Engineer: The target is the HK97 gp10 family phage protein, or possibly one domain of it: MELDVFARELSFASAKIAAEIEIGFHVIVKEIEETAKEEIGVYQPAVGPFEAWAPLAESTKADRVRSGYTEDDPLLRSGELKNSIESEVLGLAAIVGTKSEIGLLQERGTDRIPPRPFIGPAYVRKIDPLMNAIGLAITKGFKAY

The starting design is a 69-residue minibinder: MTERERLLDVLEEAALETAARHGRERIKDPVIEEDGWYYVDIDLAEDAEDIAKEALEVVIEAYEEEKRR

Predicted structure:
Amino acid sequence: MELDVFARELSFASAKIAAEIEIGFHVIVKEIEETAKEEIGVYQPAVGPFEAWAPLAESTKADRVRSGYTEDDPLLRSGELKNSIESEVLGLAAIVGTKSEIGLLQERGTDRIPPRPFIGPAYVRKIDPLMNAIGLAITKGFKAY
Amino acid sequence: MTERERLLDVLEEAALETAARHGRERIKDPVIEEDGWYYVDIDLAEDAEDIAKEALEVVIEAYEEEKRR
């Protein structure tokens, strides 16, 4: 096969490549959202640039029991934070996040609350599968021609 | 195995290796707070174009090296 014939096949495949990438992208973005939700209530180890979750303070555990919640399930009370996590996808752009003020305080921490990130770690855990899906989609697009 | 099939294998390997490198470069703290949102902003259009371009360059080099024998 001549290189120019191969290059012509690549140019024909561009629409197919874009379509395959978008399919894979959508799937992985939903997996990021689900991962962030699954982290709520479970102590997380360090992931990439994000530190592990510190134990709940004893006063916090006491307050949780007094309020009718489990003693030691961090960030999980009624499920409001978990349910607030959402995603939006347009083309190869997406967001995964929350509008919960509690979510911001937990992700970054404060002077009195150590950080317990959940959005950032979900992204970091899924970036490798996401990039792998892009690489495979490029090849899959060419197989159609 | 045809030359086309061999070049597609080279393309796939190059695309996956290039994509992995792009992924490692994106492990910085990705979180943004803006307009009452706390989120990661994922935009991979340029990455996808760069991965395809870099993989093609690997394939072209492989083909040209074979033709010099």

How does it sit?

Analyst: Its first helix lies along target F6 and the helix running from M131 to F142. Its second strand pairs with the target's strand at A94, V96 and T98, and its second helix covers target L3, L10, I21 and I138. All structures and effects on binding here are computed, so they are plausible guesses rather than measurements.

Engineer: The first step mutates the binder's first helix with L16I, R26H and I27L. L16 touches target N132, G135 and L136, R26 touches target I127, and I27 meets target P49 and V124.

Analyst: The combination underperforms in silico, so the start remains the working design. H26 gains a hydrogen bond to target Y123, but I16 keeps only target L136 and L27 merely grazes its neighbors. The altered branching may fit less snugly.

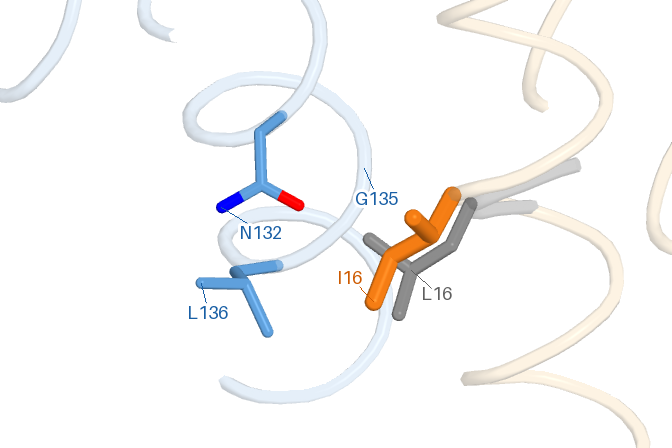
L16I near target N132, G135 and L136, with the old side chain gray, the new one orange and target residues blue. Dashes in these pictures mark polar contacts in a single prediction; the text counts only contacts that most of the models share.

Engineer: What about L8F, A15H and L16A? In that helix, L8 rests on target F142, A15 on target G135, and L16 beside it.

Analyst: They are expected to hurt badly and are dropped. No reliable pose emerges, so there are no contacts to read. Histidine may be too bulky where alanine sits against a glycine.

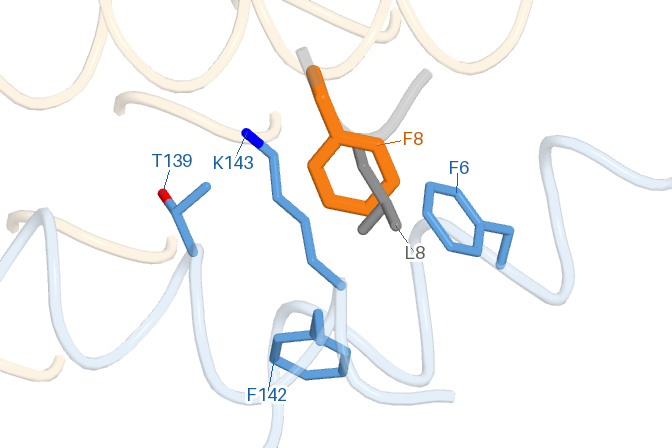
L8F near target F6, T139, F142 and K143.

Engineer: Next come I27S and, on the pairing strand, Y38I and I42G. Y38 touches target T98, L104, E107 and I119 and hydrogen-bonds to E107. I42 lies against target F25 and Y123.

Analyst: Predicted performance is about level, and the working design stays. S27 retains target V124. I38 gives up the side-chain hydrogen bond but still meets target L104 and E107, while G42 loses its packing. Both strand positions keep their backbone bonds, which may explain the tolerance.

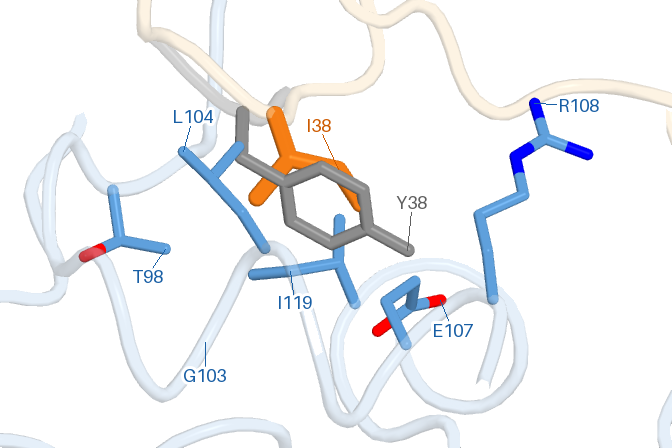
Y38I near target T98, L104, E107 and I119.

Engineer: And E12Q, W37K and I51F? E12 touches target L136 and T139, W37 spreads over target E86, I95 and G97 through K99, and I51 meets target I138.

Analyst: This set underperforms severely in silico and is discarded. Q12 hydrogen-bonds to target T139, but K37 reaches only target K99, probably a poor substitute for a broad ring. F51 shifts to target I134, and binder A52 also leaves target I138.

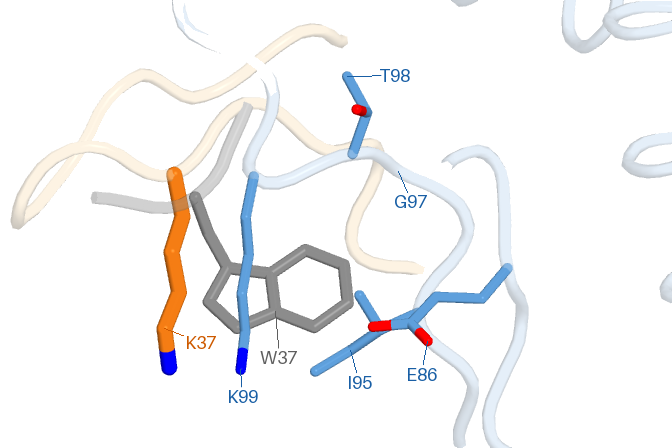
W37K near target E86, I95, G97, T98 and K99.

Engineer: What does I42G do alone, removing the side chain against target F25 and Y123?

Analyst: It is expected to hurt and is not kept. The backbone bond to target A94 survives, but glycine leaves the aromatic rings uncovered and generally favors strands less. Its earlier companions, perhaps Y38I, may have offset that cost.

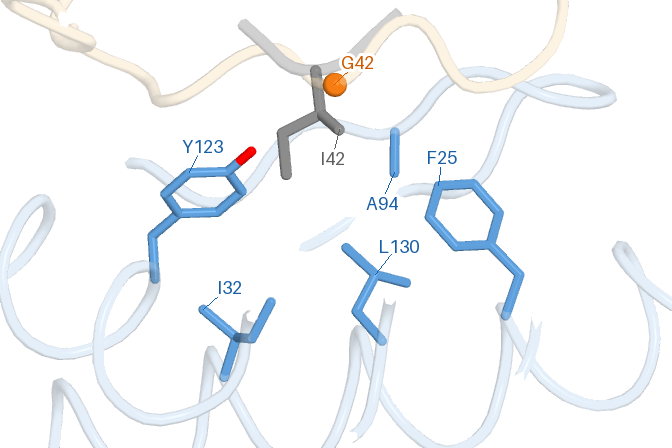
I42G near target F25, A94 and Y123.

Engineer: Take E12M, V40M and D47N. E12 sits by target L136 and T139, V40 pairs with target V96 and touches I119 and Y123, and D47 grazes target M131.

Analyst: The result underperforms heavily in silico, without a trustworthy pose, and is set aside. Long, flexible methionine might disrupt a strand position suited to valine, but any of the mutations could be responsible.

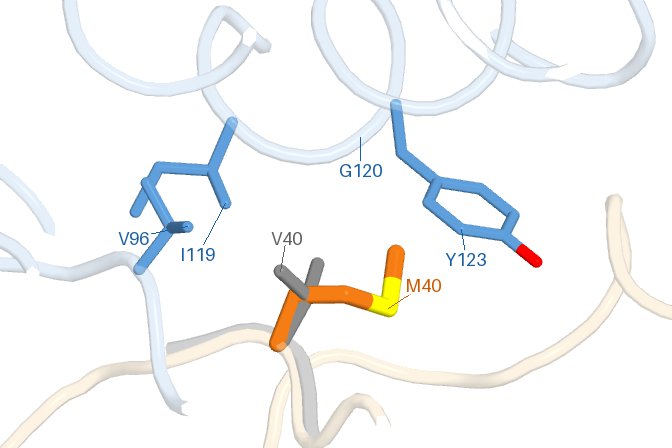
V40M near target V96, I119, G120 and Y123.

Engineer: How about I27S alone, replacing the isoleucine against target P49 and V124?

Analyst: It makes little predicted difference, so the working design stands. Serine still touches target V124, suggesting that this position can do without a large hydrophobic group.

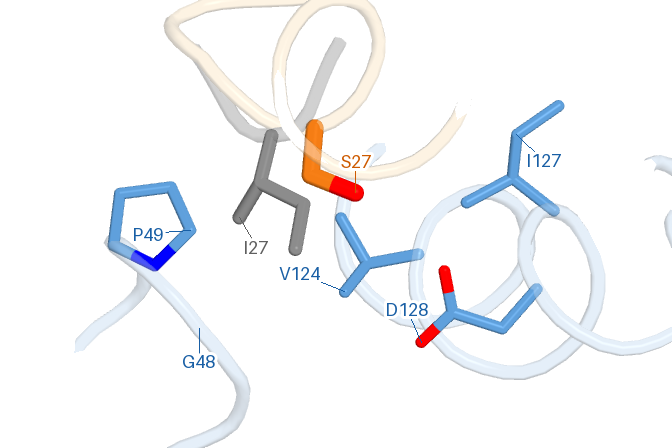
I27S near target P49, V124, I127 and D128.

Engineer: Now R4E, R26A and P30T. R4 touches target M1 and forms a salt bridge with target E9, R26 leans on target I127, and the loop's P30 meets target F50 and Y123.

Analyst: Together they are expected to hurt, and none is retained. E4 loses the bridge and brings like charges close, while A26 and T30 only brush target Y123. Lost charge pairing and lost packing could both matter.

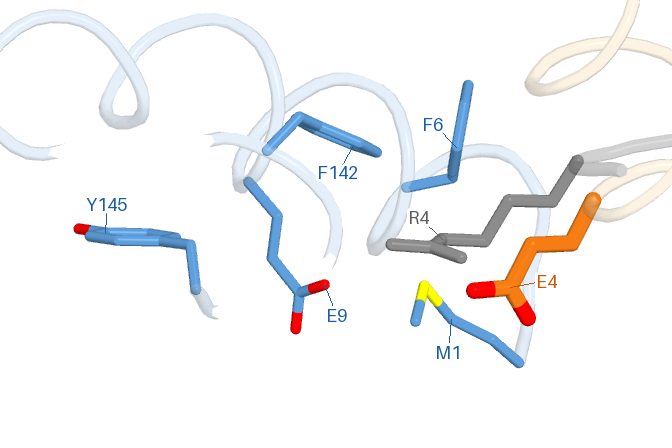
R4E near target M1, F6 and E9.

Engineer: What of E5D, E13K and T18I, first-helix positions with no lasting target contact?

Analyst: The design holds level in silico, and they are not adopted. The new residues make no lasting contact either, which probably explains the indifference.

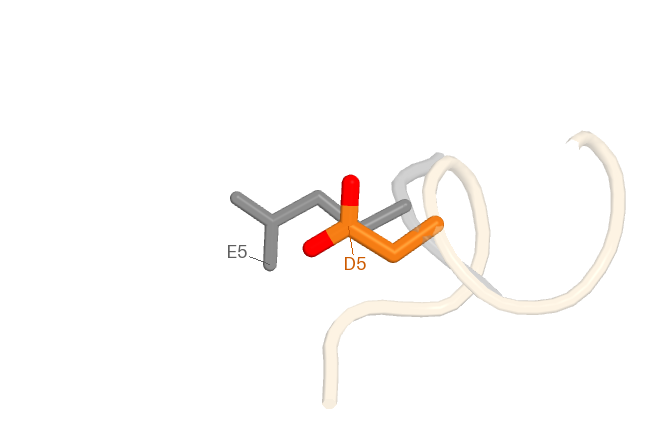
E5D, with no target residue close enough to be drawn.

Engineer: The next step is L11F, where the first helix's leucine touches target F142.

Analyst: It outperforms the start in silico and becomes the working design. F11 reaches target F6, L10, I138 and F142. The larger ring seems to fill a hydrophobic space between the target's helices, and this gain belongs to a single mutation.

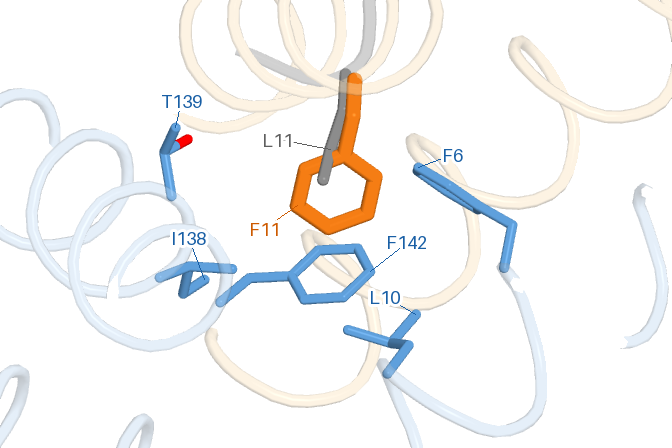
L11F near target F6, L10, I138 and F142.

Engineer: On top of that come Y38V, A45E and V58A. Y38 now touches target L104, E107 and R108. In the second helix, A45 skims target L92 and V58 has no stable target contact.

Analyst: These are expected to help, and all carry forward. V38 keeps target L104, E107 and the backbone bond to T98, while E45 and A58 add no contact. In the loop, binder D29 gains a hydrogen bond to target Y123 as P30 loses its packing. Valine's preference for strands may contribute, consistent with isoleucine being tolerated there, but it is not isolated.

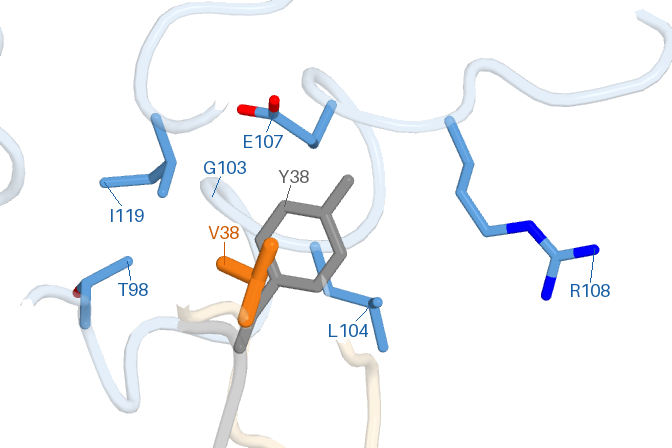
Y38V near target T98, L104, E107 and R108.

Engineer: Then R26L, I27S and A48V? R26 and I27 both touch target I127 now, and the second helix's A48 hardly reaches target I21, L92, I134 and I138.

Analyst: The trio outperforms the working design in silico and replaces it. V48 settles against target I21, L92 and I134. L26 covers target I127 and M131, and its backbone hydrogen-bonds to target Y123. Binder D29 switches to a salt bridge with target R108, and P30 regains its packing. S27 makes only glancing contacts, so fuller hydrophobic packing at 26 and 48 is the likelier explanation.

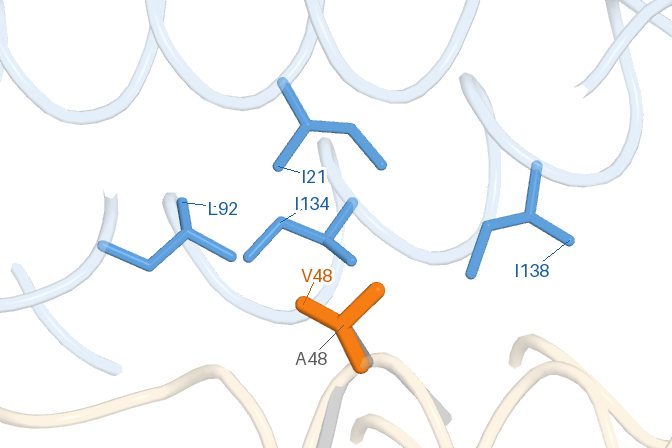
A48V near target I21, L92, I134 and I138.

Engineer: Consider R4S, L26V and E45N. R4 bridges to target E9 and now hydrogen-bonds to the backbone of target F142 and Y145. L26 holds target Y123, I127 and M131, and E45 skims target L92.

Analyst: They are expected to hurt considerably and are left out. S4 has no lasting contact, apparently too short to replace arginine. V26 loses target M131 and the backbone hydrogen bond, while N45 sits much as before.

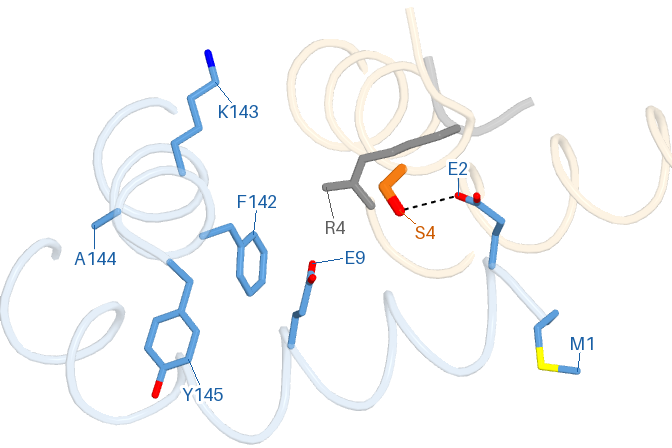
R4S near target E9, F142 and Y145.

Engineer: What if L26V comes with L16N and I51H? L16 lies on target G135 and L136, and I51 on target I138.

Analyst: That underperforms by a wide margin in silico, leaving the working design unchanged. N16 makes only faint contact, V26 keeps just target I127, and H51 moves to target I134. Polar groups probably suit this hydrophobic face poorly, though the shorter valine may share the blame.

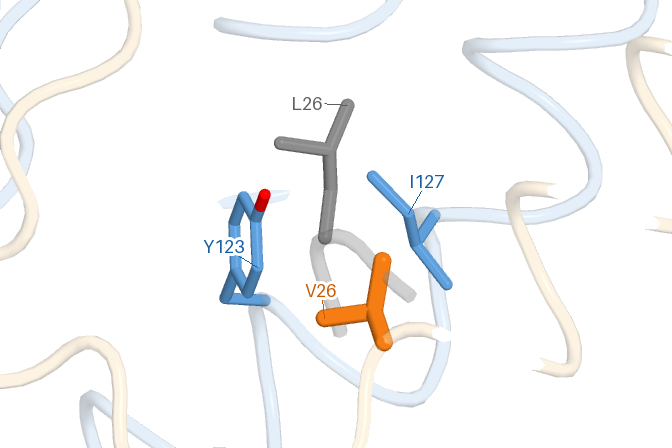
L26V near target Y123 and I127, with the old binder laid onto the new pose.

Engineer: How do R24H, L44Q and Y63M fare? R24 grazes target D128. At the ends of the second helix, L44 meets target F25, L130 and M131, and Y63 meets target L3.

Analyst: A large drop in binding is predicted, so they are rejected. H24 stays peripheral and M63 adds target E2 and F6. Q44 keeps its backbone bond to target L92 but puts a polar amide among target F25, L130 and I134, which is probably costly.

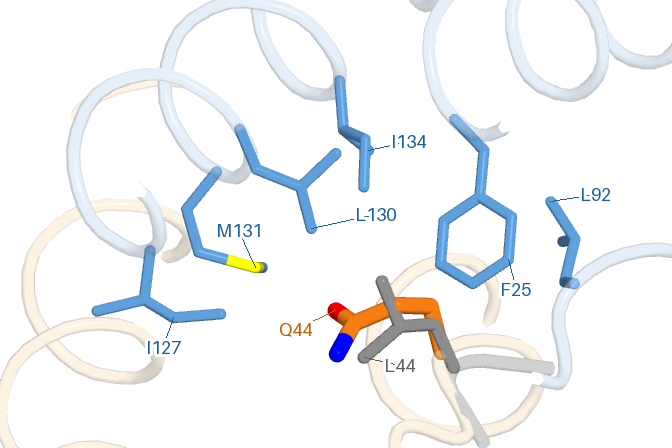
L44Q near target F25, L130, M131 and I134.

Engineer: And F11Y, L44W and Y63F? F11 currently touches target F6, L10, I138 and T139, with L44 and Y63 as before.

Analyst: These are expected to hurt greatly and are not kept. Y11 adds target F142, F63 adds target E2, and W44 extends to target Y123, I127 and I134. However, binder L26 loses its backbone hydrogen bond and A52 leaves target I138. Tryptophan may crowd the site, or tyrosine's hydroxyl may be poorly accommodated among hydrophobic neighbors.

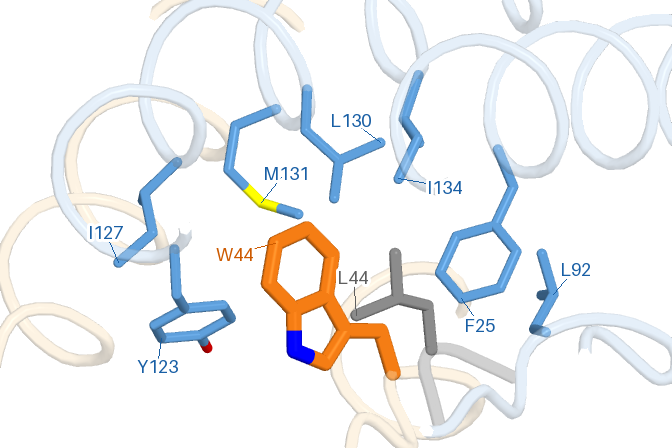
L44W near target F25, Y123, I127, L130, M131 and I134.

Engineer: Which design is best overall?

Analyst: The one carrying L11F, R26L, I27S, Y38V, A45E, A48V and V58A. It far outperforms the start in silico, with a confidently predicted interface: MTERERLLDVFEEAALETAARHGRELSKDPVIEEDGWVYVDIDLEEDVEDIAKEALEAVIEAYEEEKRR

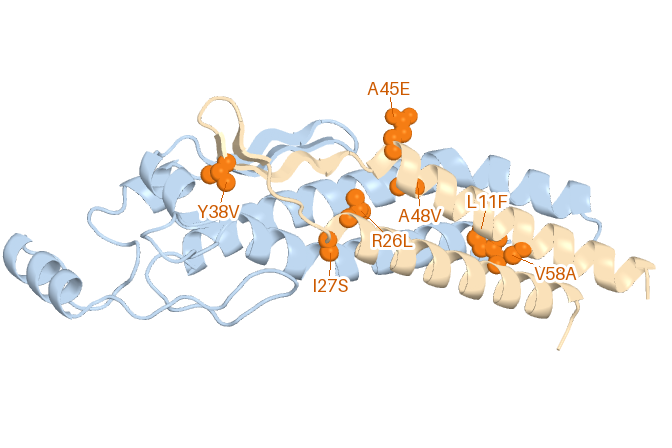
The whole final complex, with the target pale blue, the binder pale orange and side chains that differ from the start as orange spheres.

Engineer: So what does this target want from a binder?

Analyst: The predictions favor a paired strand flanked by well-fitted hydrophobic side chains. The clearest evidence is for binder F11 among target F6, L10 and I138, and for binder I42 against target F25 and Y123.

Grouped mutations suggest, less firmly, leucine at binder 16, 26 and 44, isoleucine at 51 and valine at 48 against the hydrophobic faces. On the strand they favor tryptophan at 37 and valine at 38 and 40, and near target E9 they favor arginine at binder 4. Binder positions 5, 13, 18 and 27 appear more forgiving.

The predictions disfavor polar groups at 16, 44 and 51, glycine at 42 and extra bulk at 44. Several of the poorest designs also pull binder A52 away from target I138, so added contacts look useful only when the surrounding packing survives.